User: What surface does this minibinder cover on its target, a DUF4258 domain-containing protein?

Target: MNKIRFEVRSTLDVMIRTTEEYWELITELKHPIIKKYENEVKETLQDPDEVRVSKKDSTVFLYYKQYRRLKMRYICVLTKRLNSEGFIISAYLADKIKKGNIIWQKKS

Starting binder: NEDEEEQREEDDDLIDSDLAVIFYNINVQGMDPNSPQMIKLLQDHIAAAEPKAKVSKLIAAFVEVLRKFLDLSKNGKLSREAMMALLREFYAAN

Here is the predicted structure of the unmutated complex.
């Protein structure tokens, strides 16, 4: 049961993945509301509004995308980069962007 | 209060990062959870987290989960099911 649930190429041109079991940890134990937003998590990685790097860990990147249908809340996807690949460490809804330093921002 | 919420979020991020690395090694890289490599990985994560465990009850509780993983691994009994069961207890209590 140690299967890749999904992988996507992020806006930073990094392949980011998660497994069935780790997604279960996120959606059953940490952030149950995210279970119904798996597609939005993928979209946030592929086409975010902005990406930030953690102030405490330069291998941790935060992808943010605002969704009108979520009452203008953001989906935030945290990833850990190892070598040239990444994997999801958490995903949740946020009312505002507050963590990290901006390293990429979508042009409007 | 806001300071406690920010501290909790930082602690959650550390826990999330550690768990993601551990599960990645097992589930993606195929590391045997009872191998010497897993024992080393768990020891390194515990050592890195111990300073914060002195000032955070949440991190201290998480370090105890990692020590249980380590004990099981040393005895050849660590499994994905055992890890999830311990994590379920951890999140229920915290």

Expert: It covers a largely hydrophobic patch of strands and an adjacent helix, bordered by lysines. Binder helix 1 crosses the strands, and helix 4 meets the target helix. None of these binders has been made or assayed; all structures and outcomes are predictions. Each step modifies the best design so far, the parent.

User: What do E9→N and D16→T do?

Expert: In helix 1, E9 touches target K99, while D16 pairs with target K30 and touches I89. Predicted binding is weaker. T16 contacts target Y22, I89 and S90, but N9 hardly reaches K99. Removing two acids near lysines may be the cost.

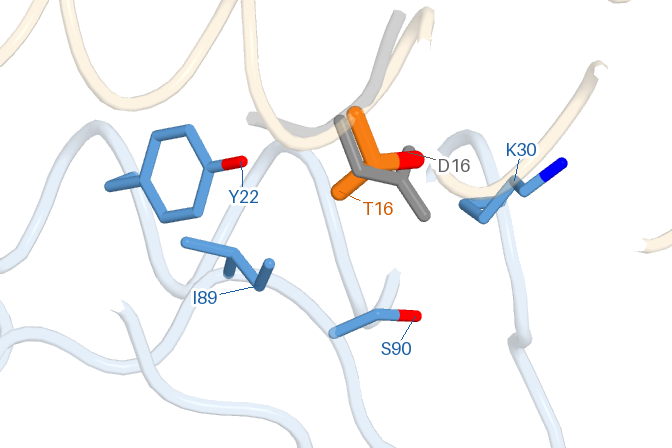
D16→T near target Y22, K30, I89 and S90, with the old side chain gray, the new orange and the target blue. These views use one predicted model apiece and draw its polar contacts as dashes; only those that persist from model to model count as bonds in the text.

User: And D16→E with N27→R?

Expert: D16 pairs with target K30; N27, further along helix 1, touches target N2 and T19 and hydrogen-bonds to E21. Predicted affinity falls sharply. E16 keeps its salt bridge and R27 forms one with target E21, so length may be the problem.

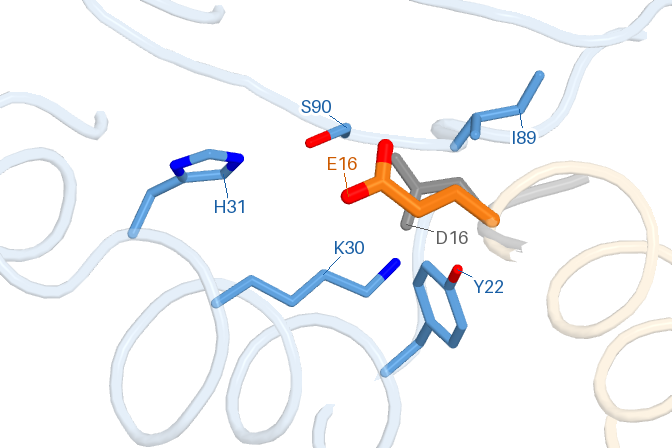
D16→E near target Y22, K30 and S90.

User: What about A20→I?

Expert: A20, in helix 1, rests against target F87 and I89. The change is predicted to be neutral. Isoleucine also reaches target Y22 and K80, apparently without net benefit.

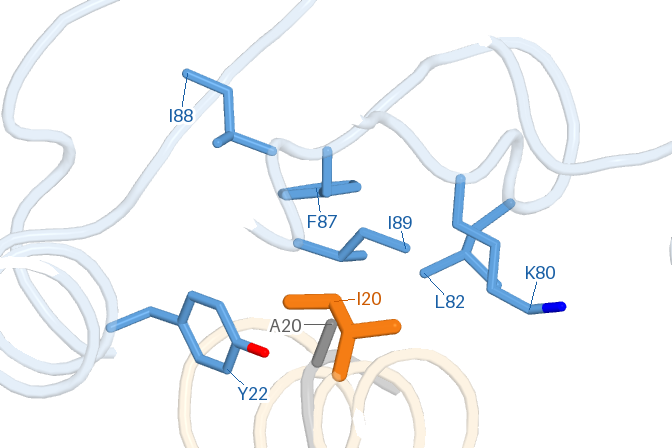
A20→I among target Y22, K80, F87 and I89.

User: E9→W with D13→Y?

Expert: Both helix 1 acids meet target K99, D13 through a salt bridge. Predicted binding is about the same. W9 still touches K99, while Y13 hydrogen-bonds to target S54 and touches V60, perhaps offsetting the lost bridge.

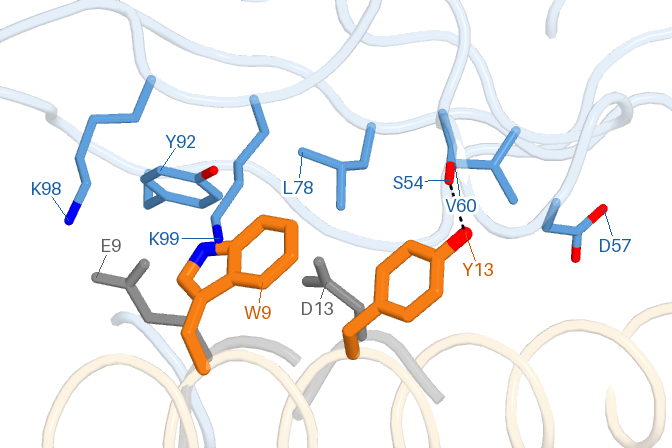
D13→Y and E9→W near target S54, V60 and K99.

User: D13→N with A20→V?

Expert: D13 pairs with target K99, and A20 touches target F87 and I89. The variant comes out behind in the prediction. V20 trades target F87 for Y22 and K80. N13 only grazes target L78, so its lost bridge may go uncompensated.

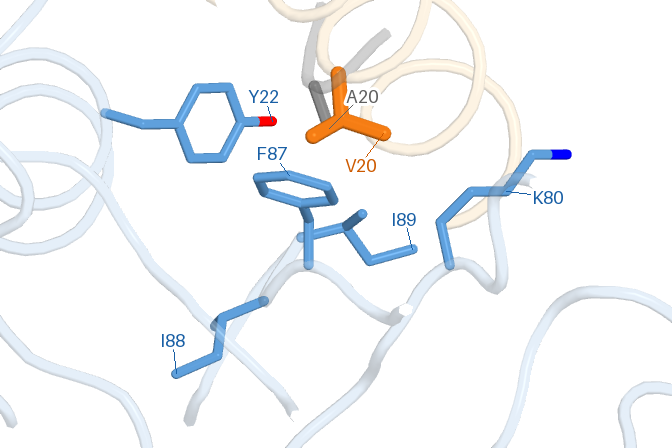
A20→V among target Y22, K80, F87 and I89.

User: How about N27→T and R80→K?

Expert: N27 hydrogen-bonds to target E21, with which R80 in helix 4 forms a salt bridge. Predicted affinity holds steady. T27 touches target T19 and K80 touches target E21, but both bonds disappear, suggesting they are dispensable.

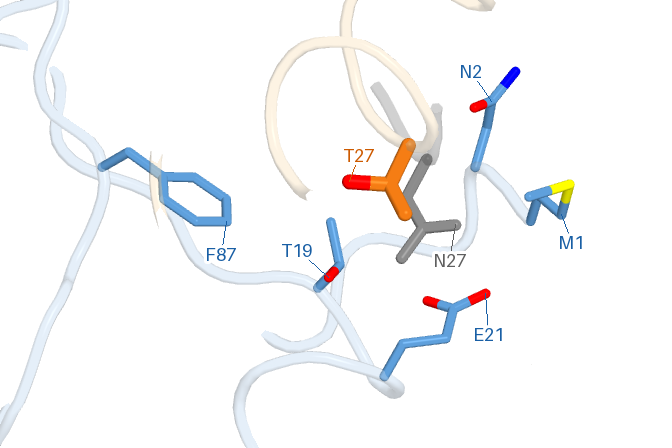
N27→T near target N2, T19 and E21.

User: A20→Y with V21→W?

Expert: A20 faces target F87 and I89, and neighboring V21 touches target K80. This is a much poorer predicted binder. Y20 adds target Y22 and K80, while W21 merely brushes target L82. Two adjacent rings may crowd the interface.

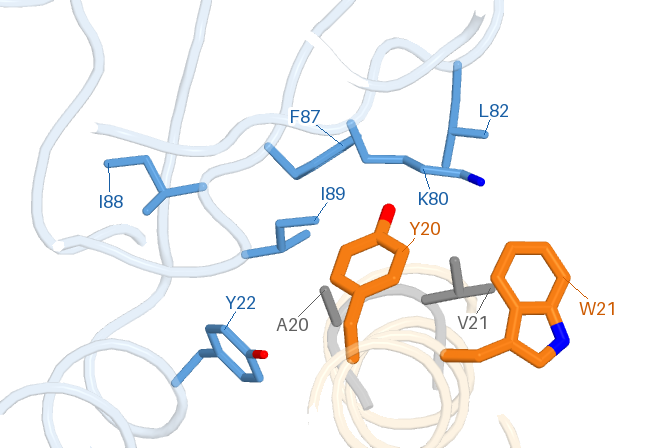
A20→Y and V21→W near target Y22, K80, L82 and F87.

User: What does A20→G do?

Expert: It removes the methyl resting on target F87 and I89. Predicted binding is stronger, and this becomes the parent. G20 makes little contact, but binder L87 now reaches target L25. The helices may settle differently, though neutral isoleucine shows that size alone is no explanation.

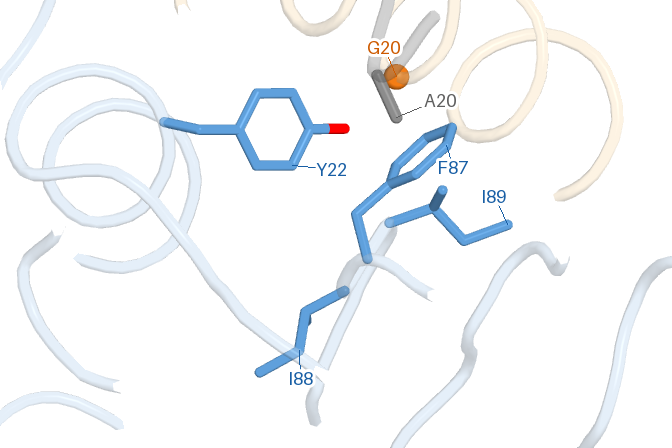
A20→G facing target Y22, F87 and I89.

User: F23→P with L87→Y?

Expert: F23 in helix 1 touches target E21 and Y22; L87 in helix 4 touches target L25. The pair is predicted to be strongly deleterious. P23 retains only Y22, Y87 keeps L25, and binder D16 and S17 lose hydrogen bonds. Proline plausibly distorts helix 1.

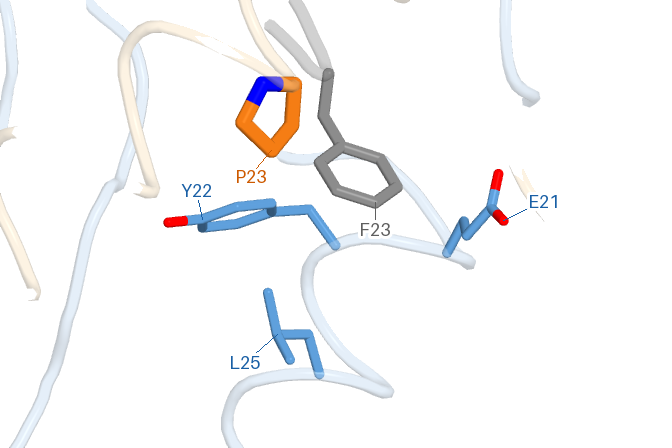
F23→P near target E21, Y22 and L25.

User: L19→E with R88→K?

Expert: L19 in helix 1 skims target Y22 and L25; R88 in helix 4 lies against target L29. Predicted binding is far weaker. K88 keeps that contact, and E19 bonds to target Y22 and K30, but binder S17 loses its hydrogen bond. Partly burying a charge may cost more than the new bonds repay.

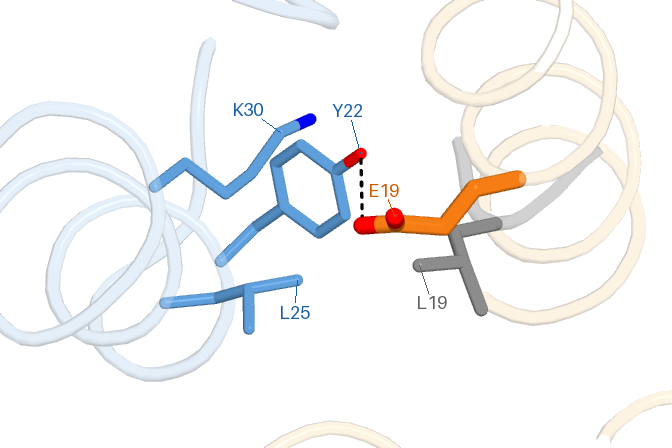
L19→E near target Y22, L25 and K30.

User: What about N27→Q and R80→Y?

Expert: N27 contacts target N2, T19 and E21, and R80 pairs with E21. Predicted affinity rises, so both changes carry forward. Q27 hydrogen-bonds to target T19 and E21. Y80 lies against E21, bonding to its backbone and to target E24, which may anchor helix 4 better.

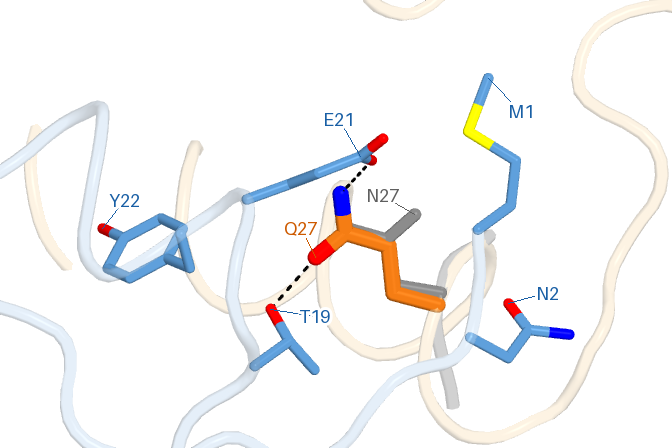
N27→Q near target N2, T19 and E21.

User: D13→M with Q27→N?

Expert: D13 pairs with target K99, and Q27 bonds to target T19 and E21. This comes out ahead in the prediction and becomes the parent. M13 rests on target V60 and L78, a hydrophobic spot that likely suits methionine. N27 regains a backbone bond with target N2, so either change could contribute.

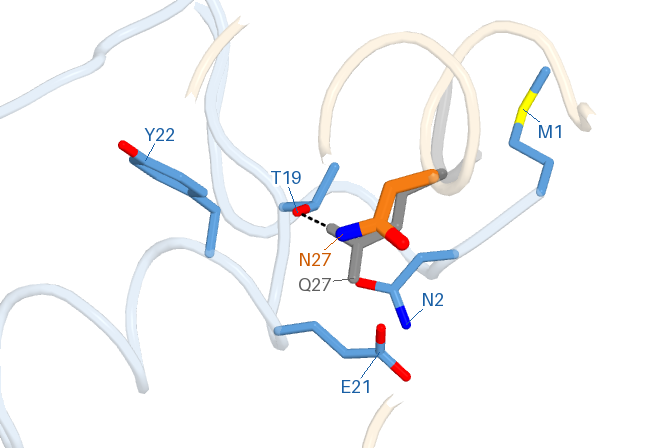
Q27→N near target N2, T19 and E21.

User: N27→D with Y80→R?

Expert: N27 hydrogen-bonds to target T19, and Y80 to target E24. The result is a poorer predicted binder. D27 keeps target N2 and R80 touches target E21, but both of those bonds vanish. D27 may also be repelled by E21.

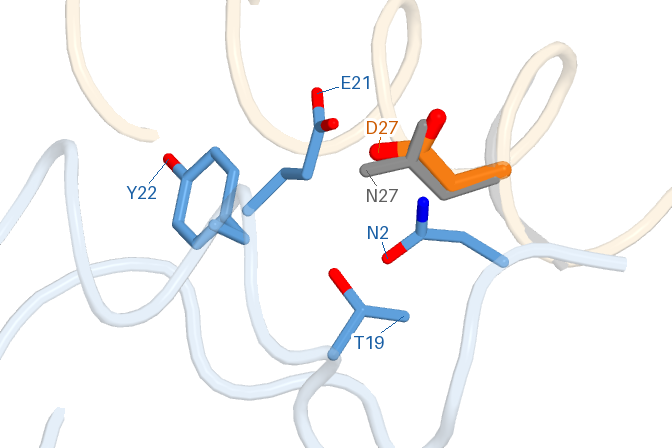
N27→D near target N2, T19 and E21.

User: S17→F with Y91→E?

Expert: S17 in helix 1 hydrogen-bonds to target K80; Y91 in helix 4 covers target L29 and K30. Predicted affinity falls. F17 touches target V60, K80 and I89, while binder M13 loses V60. E91 pairs with K30 but leaves L29. The new contacts may displace better ones.

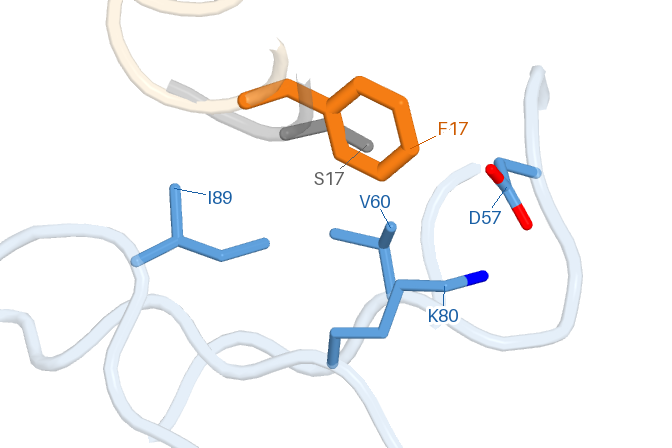
S17→F near target V60, K80 and I89.

User: How about V28→I and M84→L?

Expert: V28 in helix 1 touches target R17 and F87; M84 in helix 4 touches target E24, L25 and L29. The step comes out level in the prediction. I28 trades target F87 for T19, and L84 keeps only L29. Staying hydrophobic may suffice.

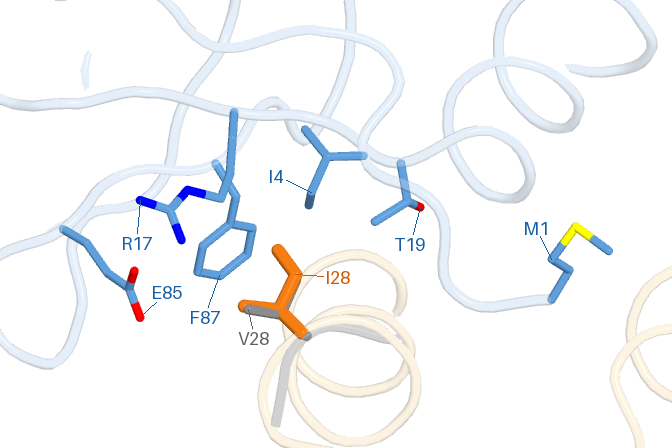
V28→I near target R17, T19 and F87.

User: L19→T with M84→I?

Expert: L19 lightly contacts target Y22, L25 and K30, and M84 lies along the target helix. This comes out far behind in the prediction. No reliable bound arrangement emerges, so contacts cannot explain it. Two beta-branched side chains might disturb the binder's helices.

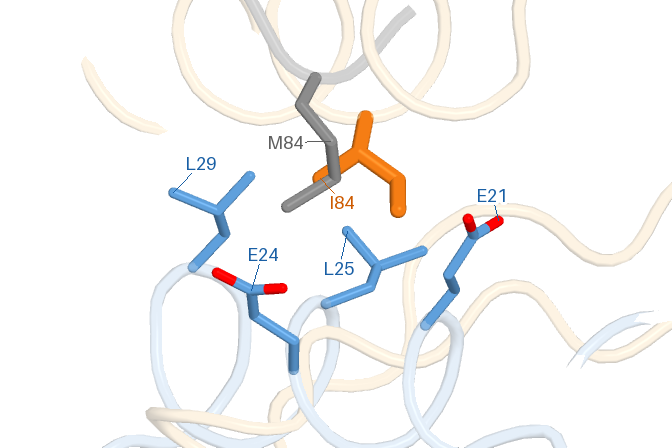
M84→I laid onto the parent's pose, near target E24, L25 and L29.

User: And Q29→M?

Expert: Q29 in helix 1 just reaches target N83 and E85. Predicted binding is essentially unchanged, and the parent stays. M29 finds no consistent partner, suggesting a peripheral position.

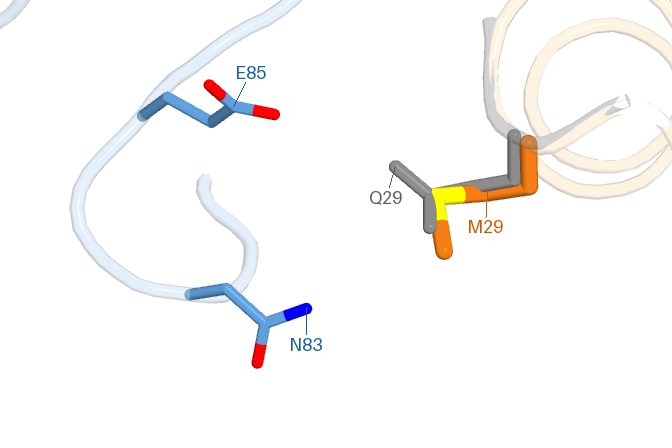
Q29→M near target N83 and E85.

User: Which design is best overall, and what does this target want?

Expert: The best carries D13→M, A20→G and R80→Y, and is a far better predicted binder than the start.

Its sequence: NEDEEEQREEDDMLIDSDLGVIFYNINVQGMDPNSPQMIKLLQDHIAAAEPKAKVSKLIAAFVEVLRKFLDLSKNGKLSYEAMMALLREFYAAN

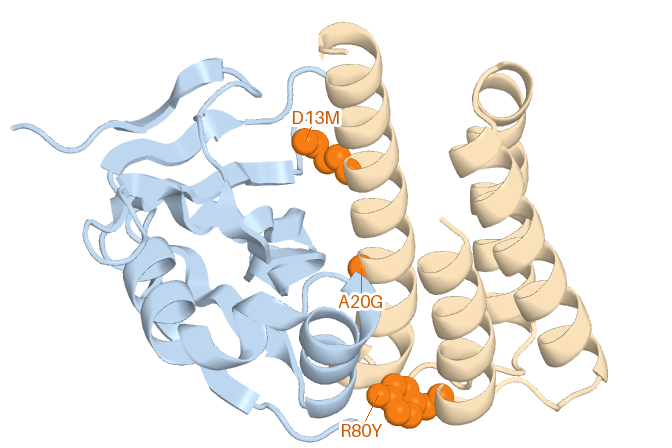
The final complex, with the target pale blue, the binder pale orange and side chains differing from the start as orange spheres.

On helix 1, the predictions favor glycine at 20, the only gain isolated by a single change. From paired changes, they favor methionine at 13 against target V60 and L78, aspartate at 16 beside target K30, serine at 17 bonding to target K80, and an uncharged polar residue at 27 near target T19. Aromatic F23 covers target Y22 and L25, while binder Y24, never varied, covers target L82 and F87.

On helix 4, they favor tyrosine at 80 beside target E21 and E24, with side chains at 84, 87, 88 and 91 offering nonpolar surface to target L25 and L29.

Again judging from paired changes, the predictions argue against a polar residue at 19, proline at 23, charge at 27, large rings at 17 or at both 20 and 21, and replacing D16, even where new contacts appear.